# Side-chain choices for a minibinder against a bacterial toxin

An aspartate sits among leucines and phenylalanines on the target, a bacterial toxin, placing a negative charge beside an oily patch. Much of the surrounding site is helical and rich in lysine and arginine.

Target sequence: MGGFVLTREAKEDLKAIARYTQDTWGKEQRNRYLAELDRGFHALAADPLKGQDCGDIRPGYRKYPVGRHFIFYRAIDGGIEVVRVLHGRMDVRGRMATQF

Starting minibinder, 88 residues: MKEKIKNLIDLAIDKFPSQRLIFESYYDMAEDEYKDEDKFADAMLDLVEDFLNQLKKDAKEFGYDKDSPEFKEGHKEVMKRIEELKNK

Co-folded model of the target and the binder:
């Protein structure tokens, strides 16, 4: 399997997503959504150039849509580093800028 | 006990690697909610068991063949570990 690692901020993003989806749609739907995200992470780890270049936000970073979110990541040796998982309507520039 | 829960999560991911985010998010959420290690462990055992039950019920949705030997053995092994931890 291609590998992925998560920043602390990405882990917090996933925790918030998990809590929100559980509260809104229940735990079974939360699990389905997290599995969808997991498939996305694995696909990007296997093909890191798959996502769209985010050079205007941060050189070397890419984004890829899964469900209602974008996976923001960069390529590393052996896979990807997931930096953030942000809802499509969030202020991406502000959230990405403070993480670097 | 926290180390035993980490070992359970590692086993679960080893048997079901495409569900890594589910197991890790359970750990992170429970760690935030429960400072008492016994309550944390009880919550984690319930969360993992509930997901394994969903996985068996809805295996195709998660990309598994519930009748395959690999799925059956992995599911059985993680459930056995949960039962062992509940009895400690």
């Amino acid at each position: 399997m291609g590998g992925f690692v998560l920043t602390r901020e990405a882990k917090e993003d996933l925790k918030a997503i998990a809590r929100y989806t559980q509260d809104t749609w229940g735990k079974e739907q939360r699990n389905r959504y997290l599995a969808e995200l997991d498939r996305g992470f694995h696909a990007l780890a296997a093909d890191p150039l798959k996502g769209q270049d985010c050079g205007d936000i941060r050189p070397g970073y890419r984004k890829y849509p899964v469900g209602r979110h974008f996976i923001f990541y960069r390529a590393i040796d052996g896979g990807i580093e997931v930096v953030r998982v942000l809802h499509g309507r969030m202020d991406v520039r502000g959230r990405m800028a403070t993480q670097f | 006990m926290k180390e035993k829960i980490k070992n359970l999560i590692d086993l679960a991911i080893d048997k079901f690697p495409s569900q890594r985010l589910i197991f890790e998010s359970y750990y992170d959420m429970a760690e935030d909610e429960y400072k008492d290690e016994d309550k944390f462990a009880d919550a984690m055992l319930d969360l993992v068991e509930d997901f394994l039950n969903q996985l068996k019920k809805d295996a195709k949705e998660f990309g598994y063949d519930k009748d395959s030997p690999e799925f059956k053995e992995g599911h059985k092994e993680v459930m056995k570990r949960i039962e062992e931890l509940k009895n400690k």

Nothing here is measured: the structures and all effects on binding are a model's predictions. Each mutant alters the binder, starting from the best design so far, and is compared with that design. Mutations carry forward only where stated.

## Phenylalanine in place of Leu21, arginine in place of Glu33

On the binder's second helix, Leu21 nestles among the target's Phe4, Leu14, Leu37, Asp38 and Phe41, while Glu33 grazes target Arg19. How do an aromatic ring and a reversed charge fare?

The mutant scores far below the starting design. The model cannot place it reliably, so crowding by the ring is only a guess.

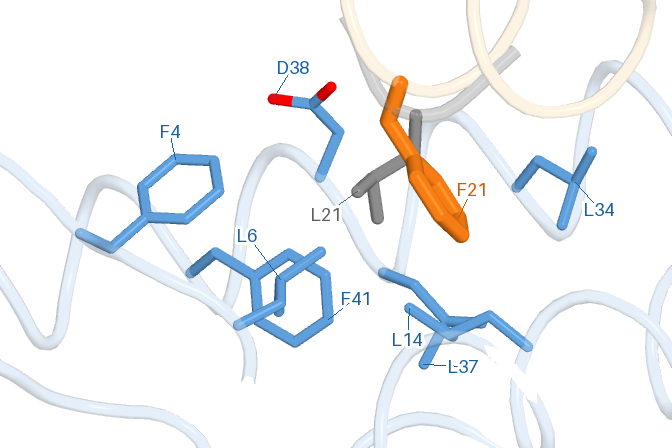
Phenylalanine (orange) in place of Leu21 (gray), with target residues in blue, including Phe4, Leu14, Asp38 and Phe41. These views use one predicted model apiece and draw its polar contacts as dashes; the text follows the consensus of the predictions, so the two can differ.

## Glutamate in place of Met29, threonine in place of Gln54

The binder's Met29, on the second helix, rests against target Lys15 and Ala18. Its Gln54, on the third, hydrogen-bonds to target Asn31 and the Glu28 backbone. What follows when both change?

The modelled interface deteriorates sharply, and no dependable arrangement emerges. Glutamate may be too polar to replace methionine's packing, or threonine too short to make glutamine's bonds.

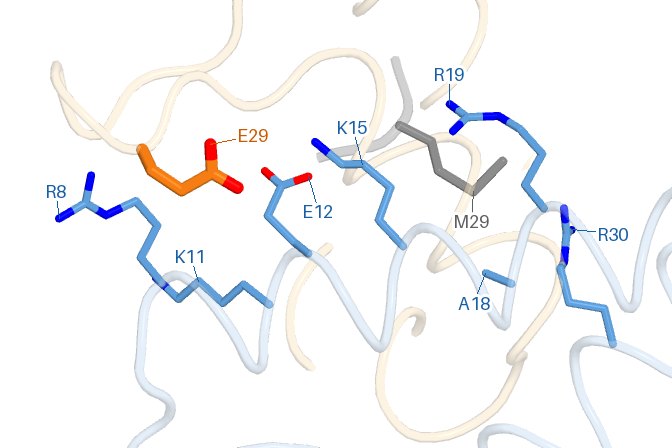
Glutamate in place of Met29, overlaid on the earlier design's pose near target Lys15, Ala18 and Arg19.

## Valine in place of Met44, aspartate in place of Leu47

On the binder's third helix, Met44 makes no lasting contact with the toxin, and Leu47 only brushes target Arg30. What do a smaller hydrophobe and an acid bring?

The modelled interface improves, and both mutations carry forward. Asp47 forms salt bridges with target Lys27 and Arg30, although binder Tyr26 loses its hydrogen bond to that arginine. Val44 has no regular partner on the target, so charge pairing is the likelier explanation, but neither mutation is tested alone.

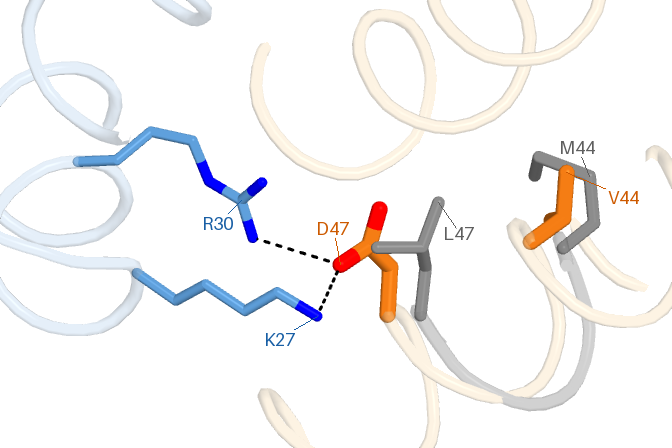
Aspartate in place of Leu47 and valine in place of Met44, with target Lys27 and Arg30.

## Tyrosines in place of Leu21 and Glu61

Binder Leu21 occupies the oily patch, and Glu61, on the third helix, pairs with target Arg32. How does the site respond to two tyrosines?

This pair scores far below the best design so far. Tyr21 reaches target Leu6, Leu14 and Leu34 but leaves Leu37, while Tyr61 lies against Arg32 without a salt bridge. An awkward fit, the missing charge or both could be responsible.

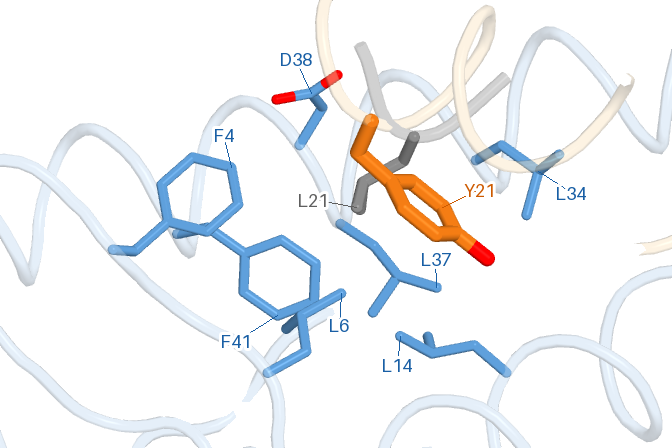
Tyrosine in place of Leu21, among target Phe4, Leu6, Leu14, Leu34, Leu37, Asp38 and Phe41.

## Glutamine in place of Pro17, tyrosine in place of Asp32

Pro17, in a binder loop, skims target His42. Asp32, on the second helix, forms salt bridges with target Lys15 and Arg19. What happens with an amide and a ring there?

The modelled interface deteriorates greatly. Gln17 stays marginal, and Tyr32 leans on both basic residues without balancing their charge. The lost salt bridges are a plausible cause, though removing proline may also loosen the loop.

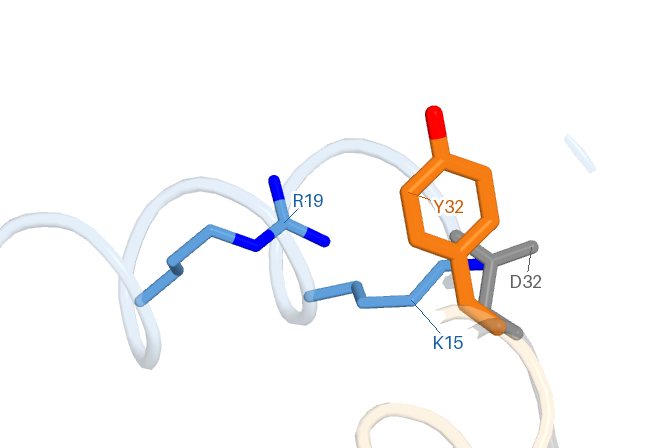
Tyrosine in place of Asp32, beside target Lys15 and Arg19.

## Proline in place of Asp58

Asp58, on the binder's third helix, pairs with target Arg32 but sits near the like-charged target Glu28. What does proline do in this mixed setting?

It scores far below aspartate. Pro58 keeps no consistent contact with the toxin. Besides losing the salt bridge, it probably disturbs the helix, since proline cannot donate a backbone hydrogen bond.

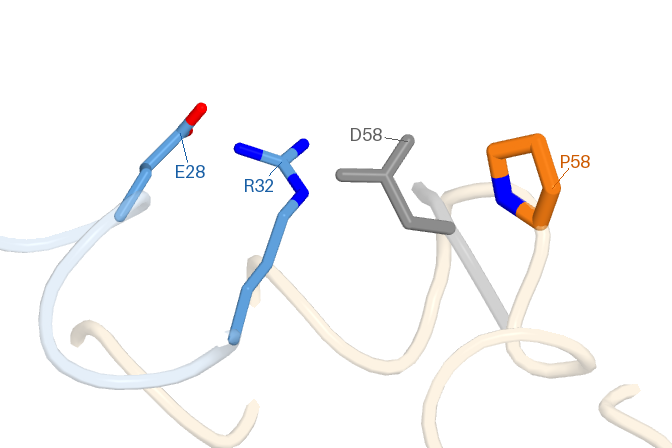
Proline in place of Asp58, with target Glu28 and Arg32.

## Aspartate in place of Leu21, glutamate in place of Asp47

Binder Leu21 touches target Phe4, Leu37, Asp38 and Phe41, while binder Asp47 bridges target Lys27 and Arg30. What comes of adding one acid and lengthening another?

The mutant scores below the best design so far. Glu47 keeps both salt bridges, though binder Tyr26 slips off Arg30. Asp21 loses Phe4 and Leu37 and puts its charge near Asp38, so repulsion and poorer packing seem the likelier costs.

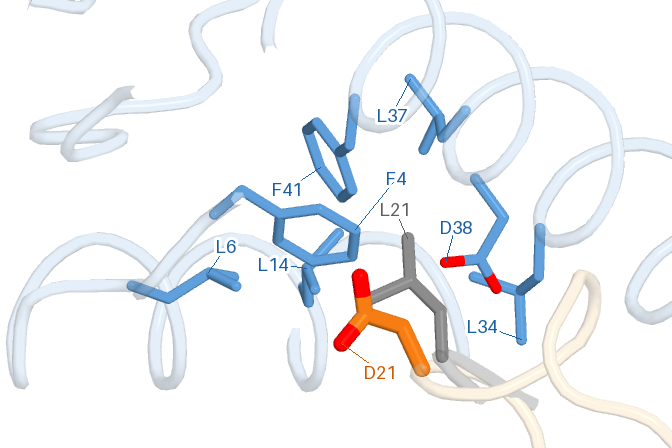
Aspartate in place of Leu21, near target Phe4, Leu14, Leu37, Asp38 and Phe41.

## Serine in place of Asp28, arginine in place of Lys88

Asp28, on the binder's second helix, lies against target Lys15. Lys88 ends the binder chain and has no stable partner on the toxin. Do these positions matter?

The modelled interface improves, and both mutations are kept. Ser28 hardly meets Lys15, Arg88 remains unengaged, and binder Met29 gains contact with target Arg30. The helix may settle differently, but the contacts offer no clear explanation.

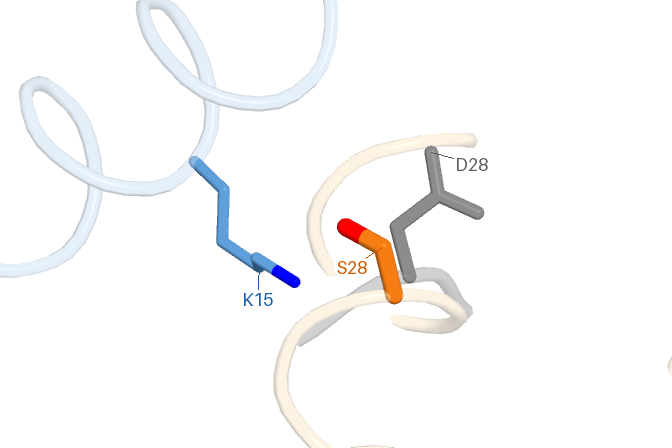
Serine in place of Asp28, beside target Lys15.

## Lysine in place of Arg20

Arg20, on the binder's second helix, rests on target Phe4 and hydrogen-bonds to its backbone. Is one positive side chain equivalent to another?

Lysine scores far below arginine. Its backbone still bonds to target Asp38, but both Phe4 interactions vanish. Arginine's longer reach and flat guanidinium group appear to supply something that charge alone does not.

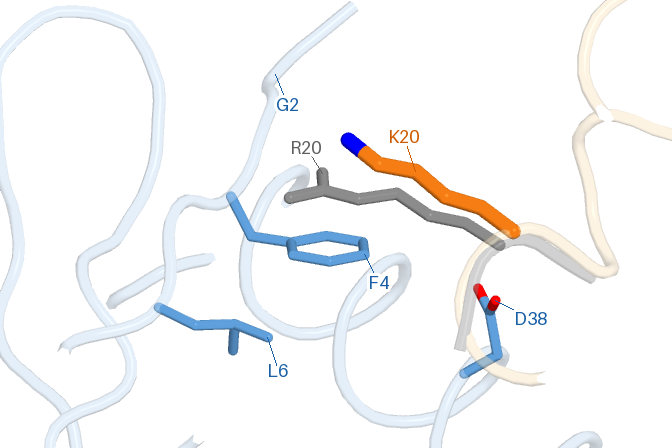
Lysine in place of Arg20, with target Gly2, Phe4, Leu6 and Asp38.

## Tryptophan in place of Phe51, alanine in place of Asp58

On the binder's third helix, Phe51 covers target Asn31 and Asp58 pairs with target Arg32. What if one grows while the other shrinks?

A large deterioration of the modelled interface follows. Trp51 extends to target Ala35, but Ala58 scarcely reaches Arg32. Binder Leu21 also loses target Phe4, and binder Met29 loses target Arg19. The missing salt bridge may contribute, as may a shift caused by the bulkier ring.

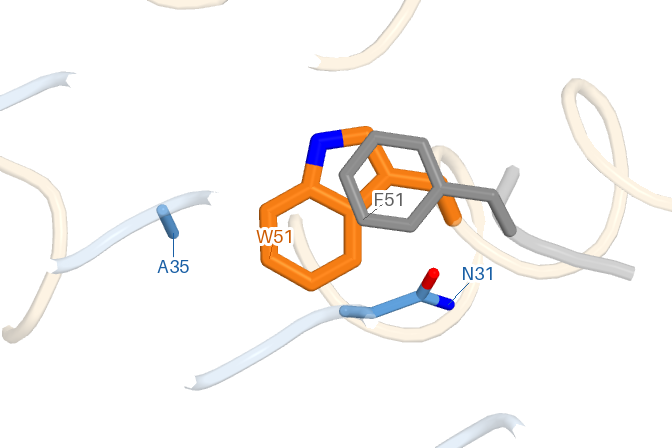
Tryptophan in place of Phe51, with target Asn31 and Ala35.

## Asparagine in place of Asp50, leucine in place of Phe62

Also on the third helix, binder Asp50 now only grazes target Lys27, while Phe62 spans target Asn31, Arg32 and Ala35. How do a neutral amide and a branched hydrophobe compare?

Together they score far below the best design so far. Asn50 remains peripheral, and Leu62 holds only Arg32. Leucine probably lacks the breadth to cover this stretch of helix, although the lost charge at position 50 could matter too.

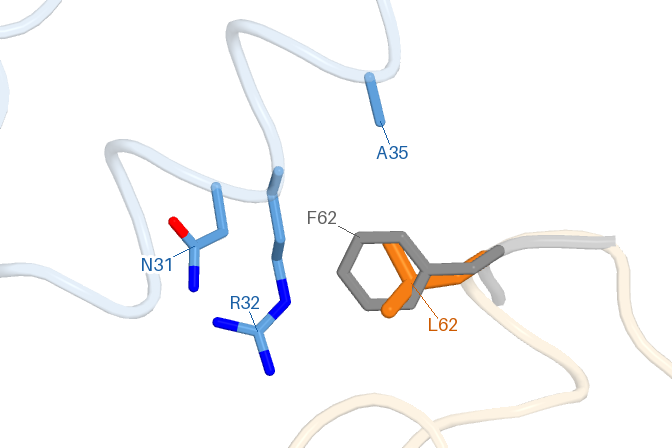
Leucine in place of Phe62, with target Asn31, Arg32 and Ala35.

## Glutamate in place of Asp50, methionine in place of Phe62

Again binder Asp50 lies at the edge of target Lys27, and Phe62 covers target Asn31, Arg32 and Ala35. What do more flexible side chains achieve?

The modelled interface deteriorates steeply. Glu50 gains a salt bridge with Lys27, but Met62 makes only glancing contact with Asn31 and Ala35. Loss of the ring, shared with the previous mutant, is the likely cause.

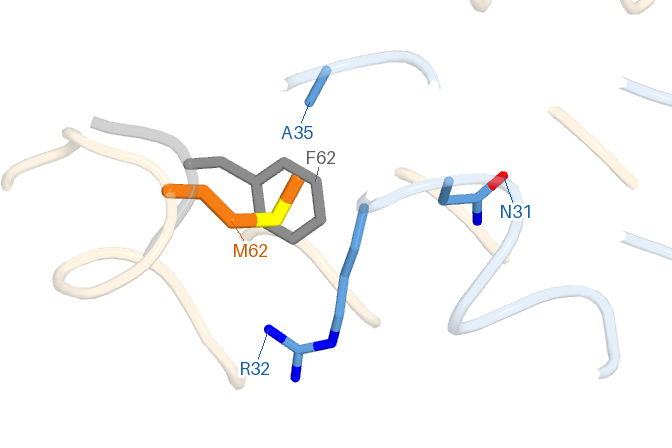
Methionine in place of Phe62, with target Asn31, Arg32 and Ala35.

## Leucine in place of Ser25, glutamate in place of Ser28

On the binder's second helix, Ser25 lightly touches target Ala18 and Leu34, and Ser28 brushes target Lys15. What is the effect of enlarging both?

The mutant scores about level with the best design so far, which stays. Leu25 meets target Leu14 and Leu34, and binder Glu28 pairs with target Lys11. However, binder Leu21 loses target Phe4 and Leu37, so gains and losses may cancel.

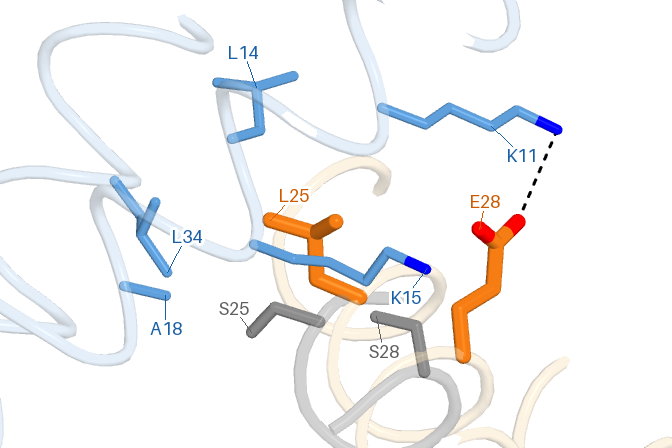
Leucine in place of Ser25 and glutamate in place of Ser28, with target Lys11, Leu14, Lys15, Ala18 and Leu34.

## Histidine in place of Arg20

Binder Arg20 engages target Phe4 through both packing and a hydrogen bond. How does a polar ring perform there?

Histidine scores below arginine. Like lysine, it keeps only the backbone bond to target Asp38, again suggesting that the Phe4 interactions matter.

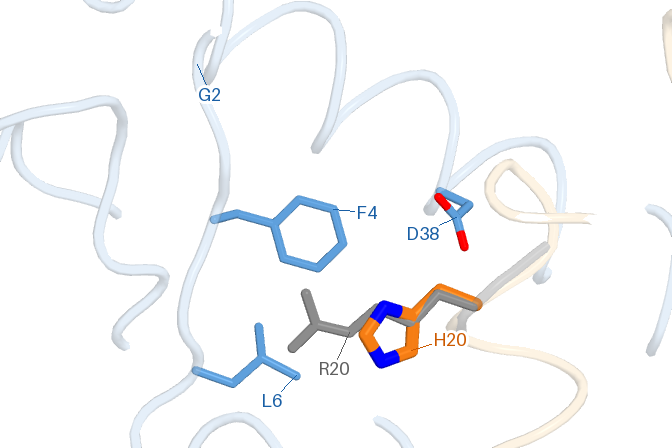
Histidine in place of Arg20, with target Gly2, Phe4, Leu6 and Asp38.

## Tyrosine in place of Glu24, phenylalanine in place of Asp58

Glu24, on the binder's second helix, just reaches target Leu6, and binder Asp58 pairs with target Arg32. What happens when both acids become aromatic?

The modelled interface deteriorates. Tyr24 settles against target Lys11, but Phe58 makes little contact, and binder Lys57 loses its salt bridge to target Glu28. As with proline and alanine at position 58, lost charge pairing is a plausible cost.

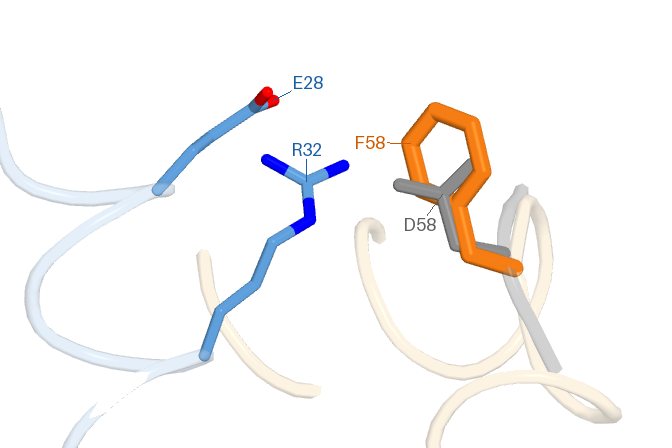
Phenylalanine in place of Asp58, with target Glu28 and Arg32.

## Isoleucine in place of Tyr26

Tyr26, on the binder's second helix, presses against target Arg30 and hydrogen-bonds to target Asn31. How does a smaller, nonpolar residue fare?

Isoleucine scores above tyrosine and carries forward. It makes only faint contact with Arg30, while binder Asp47 trades its salt bridge to target Lys27 for packing. These contacts do not explain the gain, though less bulk might let the helices sit more comfortably.

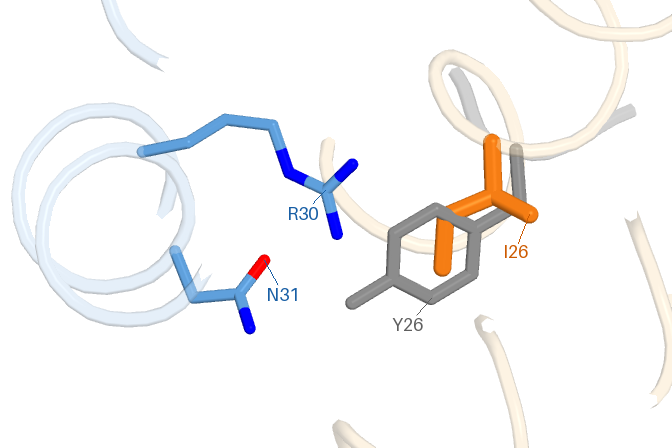
Isoleucine in place of Tyr26, with target Arg30 and Asn31.

## Asparagines in place of Gln19 and Ile22

Gln19, in a binder loop, skims target Ala35 and Asp38. Ile22, on the second helix, sits against target Asn31 and Leu34. What do two small amides change?

The modelled interface holds about steady, and neither mutation is kept. Asn19 stays marginal, while Asn22 retains the packing and bonds to the Asn31 backbone. That bond may merely repay the cost of burying a polar group.

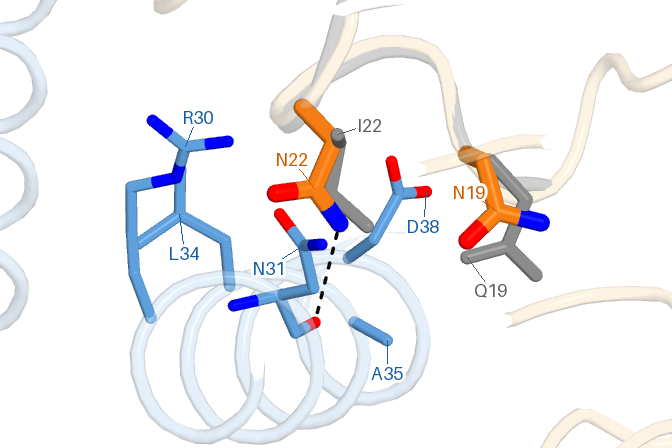
Asparagines in place of Ile22 and Gln19, near target Asn31, Leu34, Ala35 and Asp38.

## Arginine in place of Ser18, tyrosine in place of Phe62

Binder loop residue Ser18 grazes target Asp38 and His42, and Phe62 lies across target Asn31, Arg32 and Ala35. What do an added charge and a ring hydroxyl do?

The mutant scores much the same as the best design so far and is set aside. Arg18 remains on the fringe. Tyr62 keeps Ala35 and hydrogen-bonds to the Arg32 backbone, consistent with a preference for an aromatic ring here.

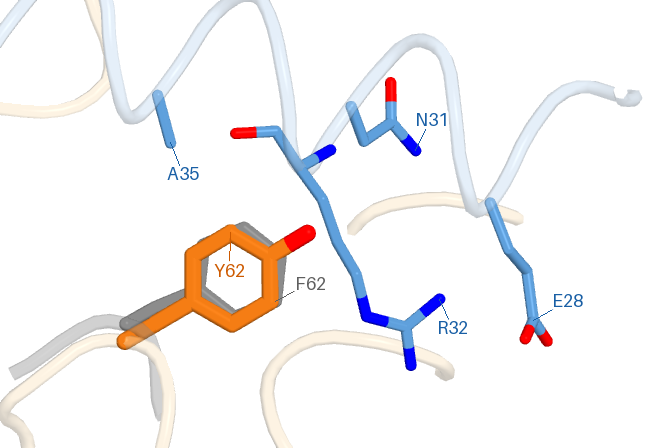
Tyrosine in place of Phe62, with target Glu28, Asn31, Arg32 and Ala35.

## Tryptophan in place of Glu33, tyrosine in place of Asp47

Binder Glu33 now pairs with target Arg19, while binder Asp47 pairs with target Arg30 and rests on Lys27. How do large rings compare with these acids?

The mutant scores below the best design so far. Trp33 only brushes target Gln22, whereas Tyr47 hydrogen-bonds to it and lies against Lys27 and Arg30. The new contacts apparently fail to make up for the lost salt bridges.

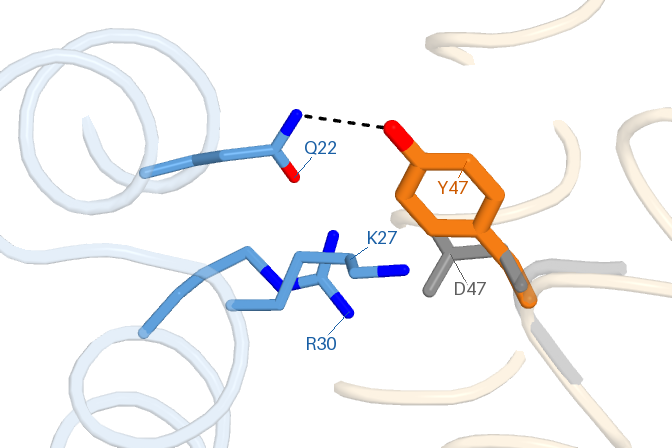
Tyrosine in place of Asp47, with target Gln22, Lys27 and Arg30.

## The design with Ile26, Ser28, Val44, Asp47 and Arg88

The best design overall carries these five mutations. It scores far above the start, and its interface is predicted with confidence.

Final sequence: MKEKIKNLIDLAIDKFPSQRLIFESIYSMAEDEYKDEDKFADAVLDDVEDFLNQLKKDAKEFGYDKDSPEFKEGHKEVMKRIEELKNR

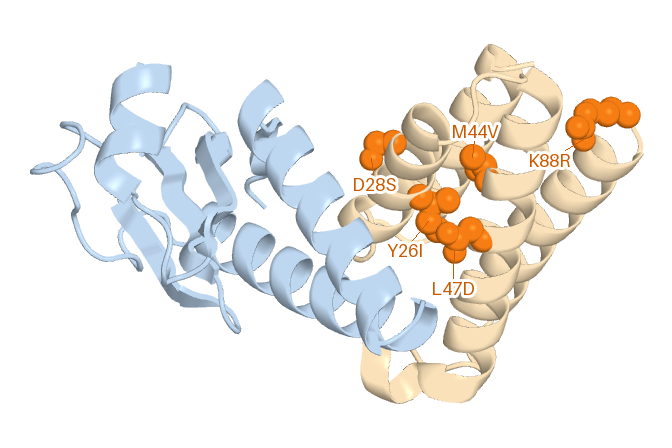
The final complex, with the target pale blue, the binder pale orange and side chains that differ from the start as orange spheres.

## What this target wants from a binder

At the oily patch, the predictions favor arginine at binder position 20, reaching target Phe4, and leucine at 21, fitting among the hydrophobic residues beside target Asp38. At binder position 62 they favor an aromatic ring near target Ala35, either phenylalanine or apparently tyrosine.

Around these anchors, they favor acids facing the toxin's basic residues: binder Asp32 toward Lys15, Glu33 toward Arg19, Asp47 toward Arg30, and Asp58 and Glu61 toward Arg32. At binder position 26, isoleucine is preferred to tyrosine despite making less contact. Much of the evidence comes from paired mutations, so individual contributions remain uncertain.

The predictions argue against lysine or histidine at binder position 20, rings or an acid at 21, leucine or methionine at 62, and proline at 58. They also disfavor giving up salt bridges for aromatic packing.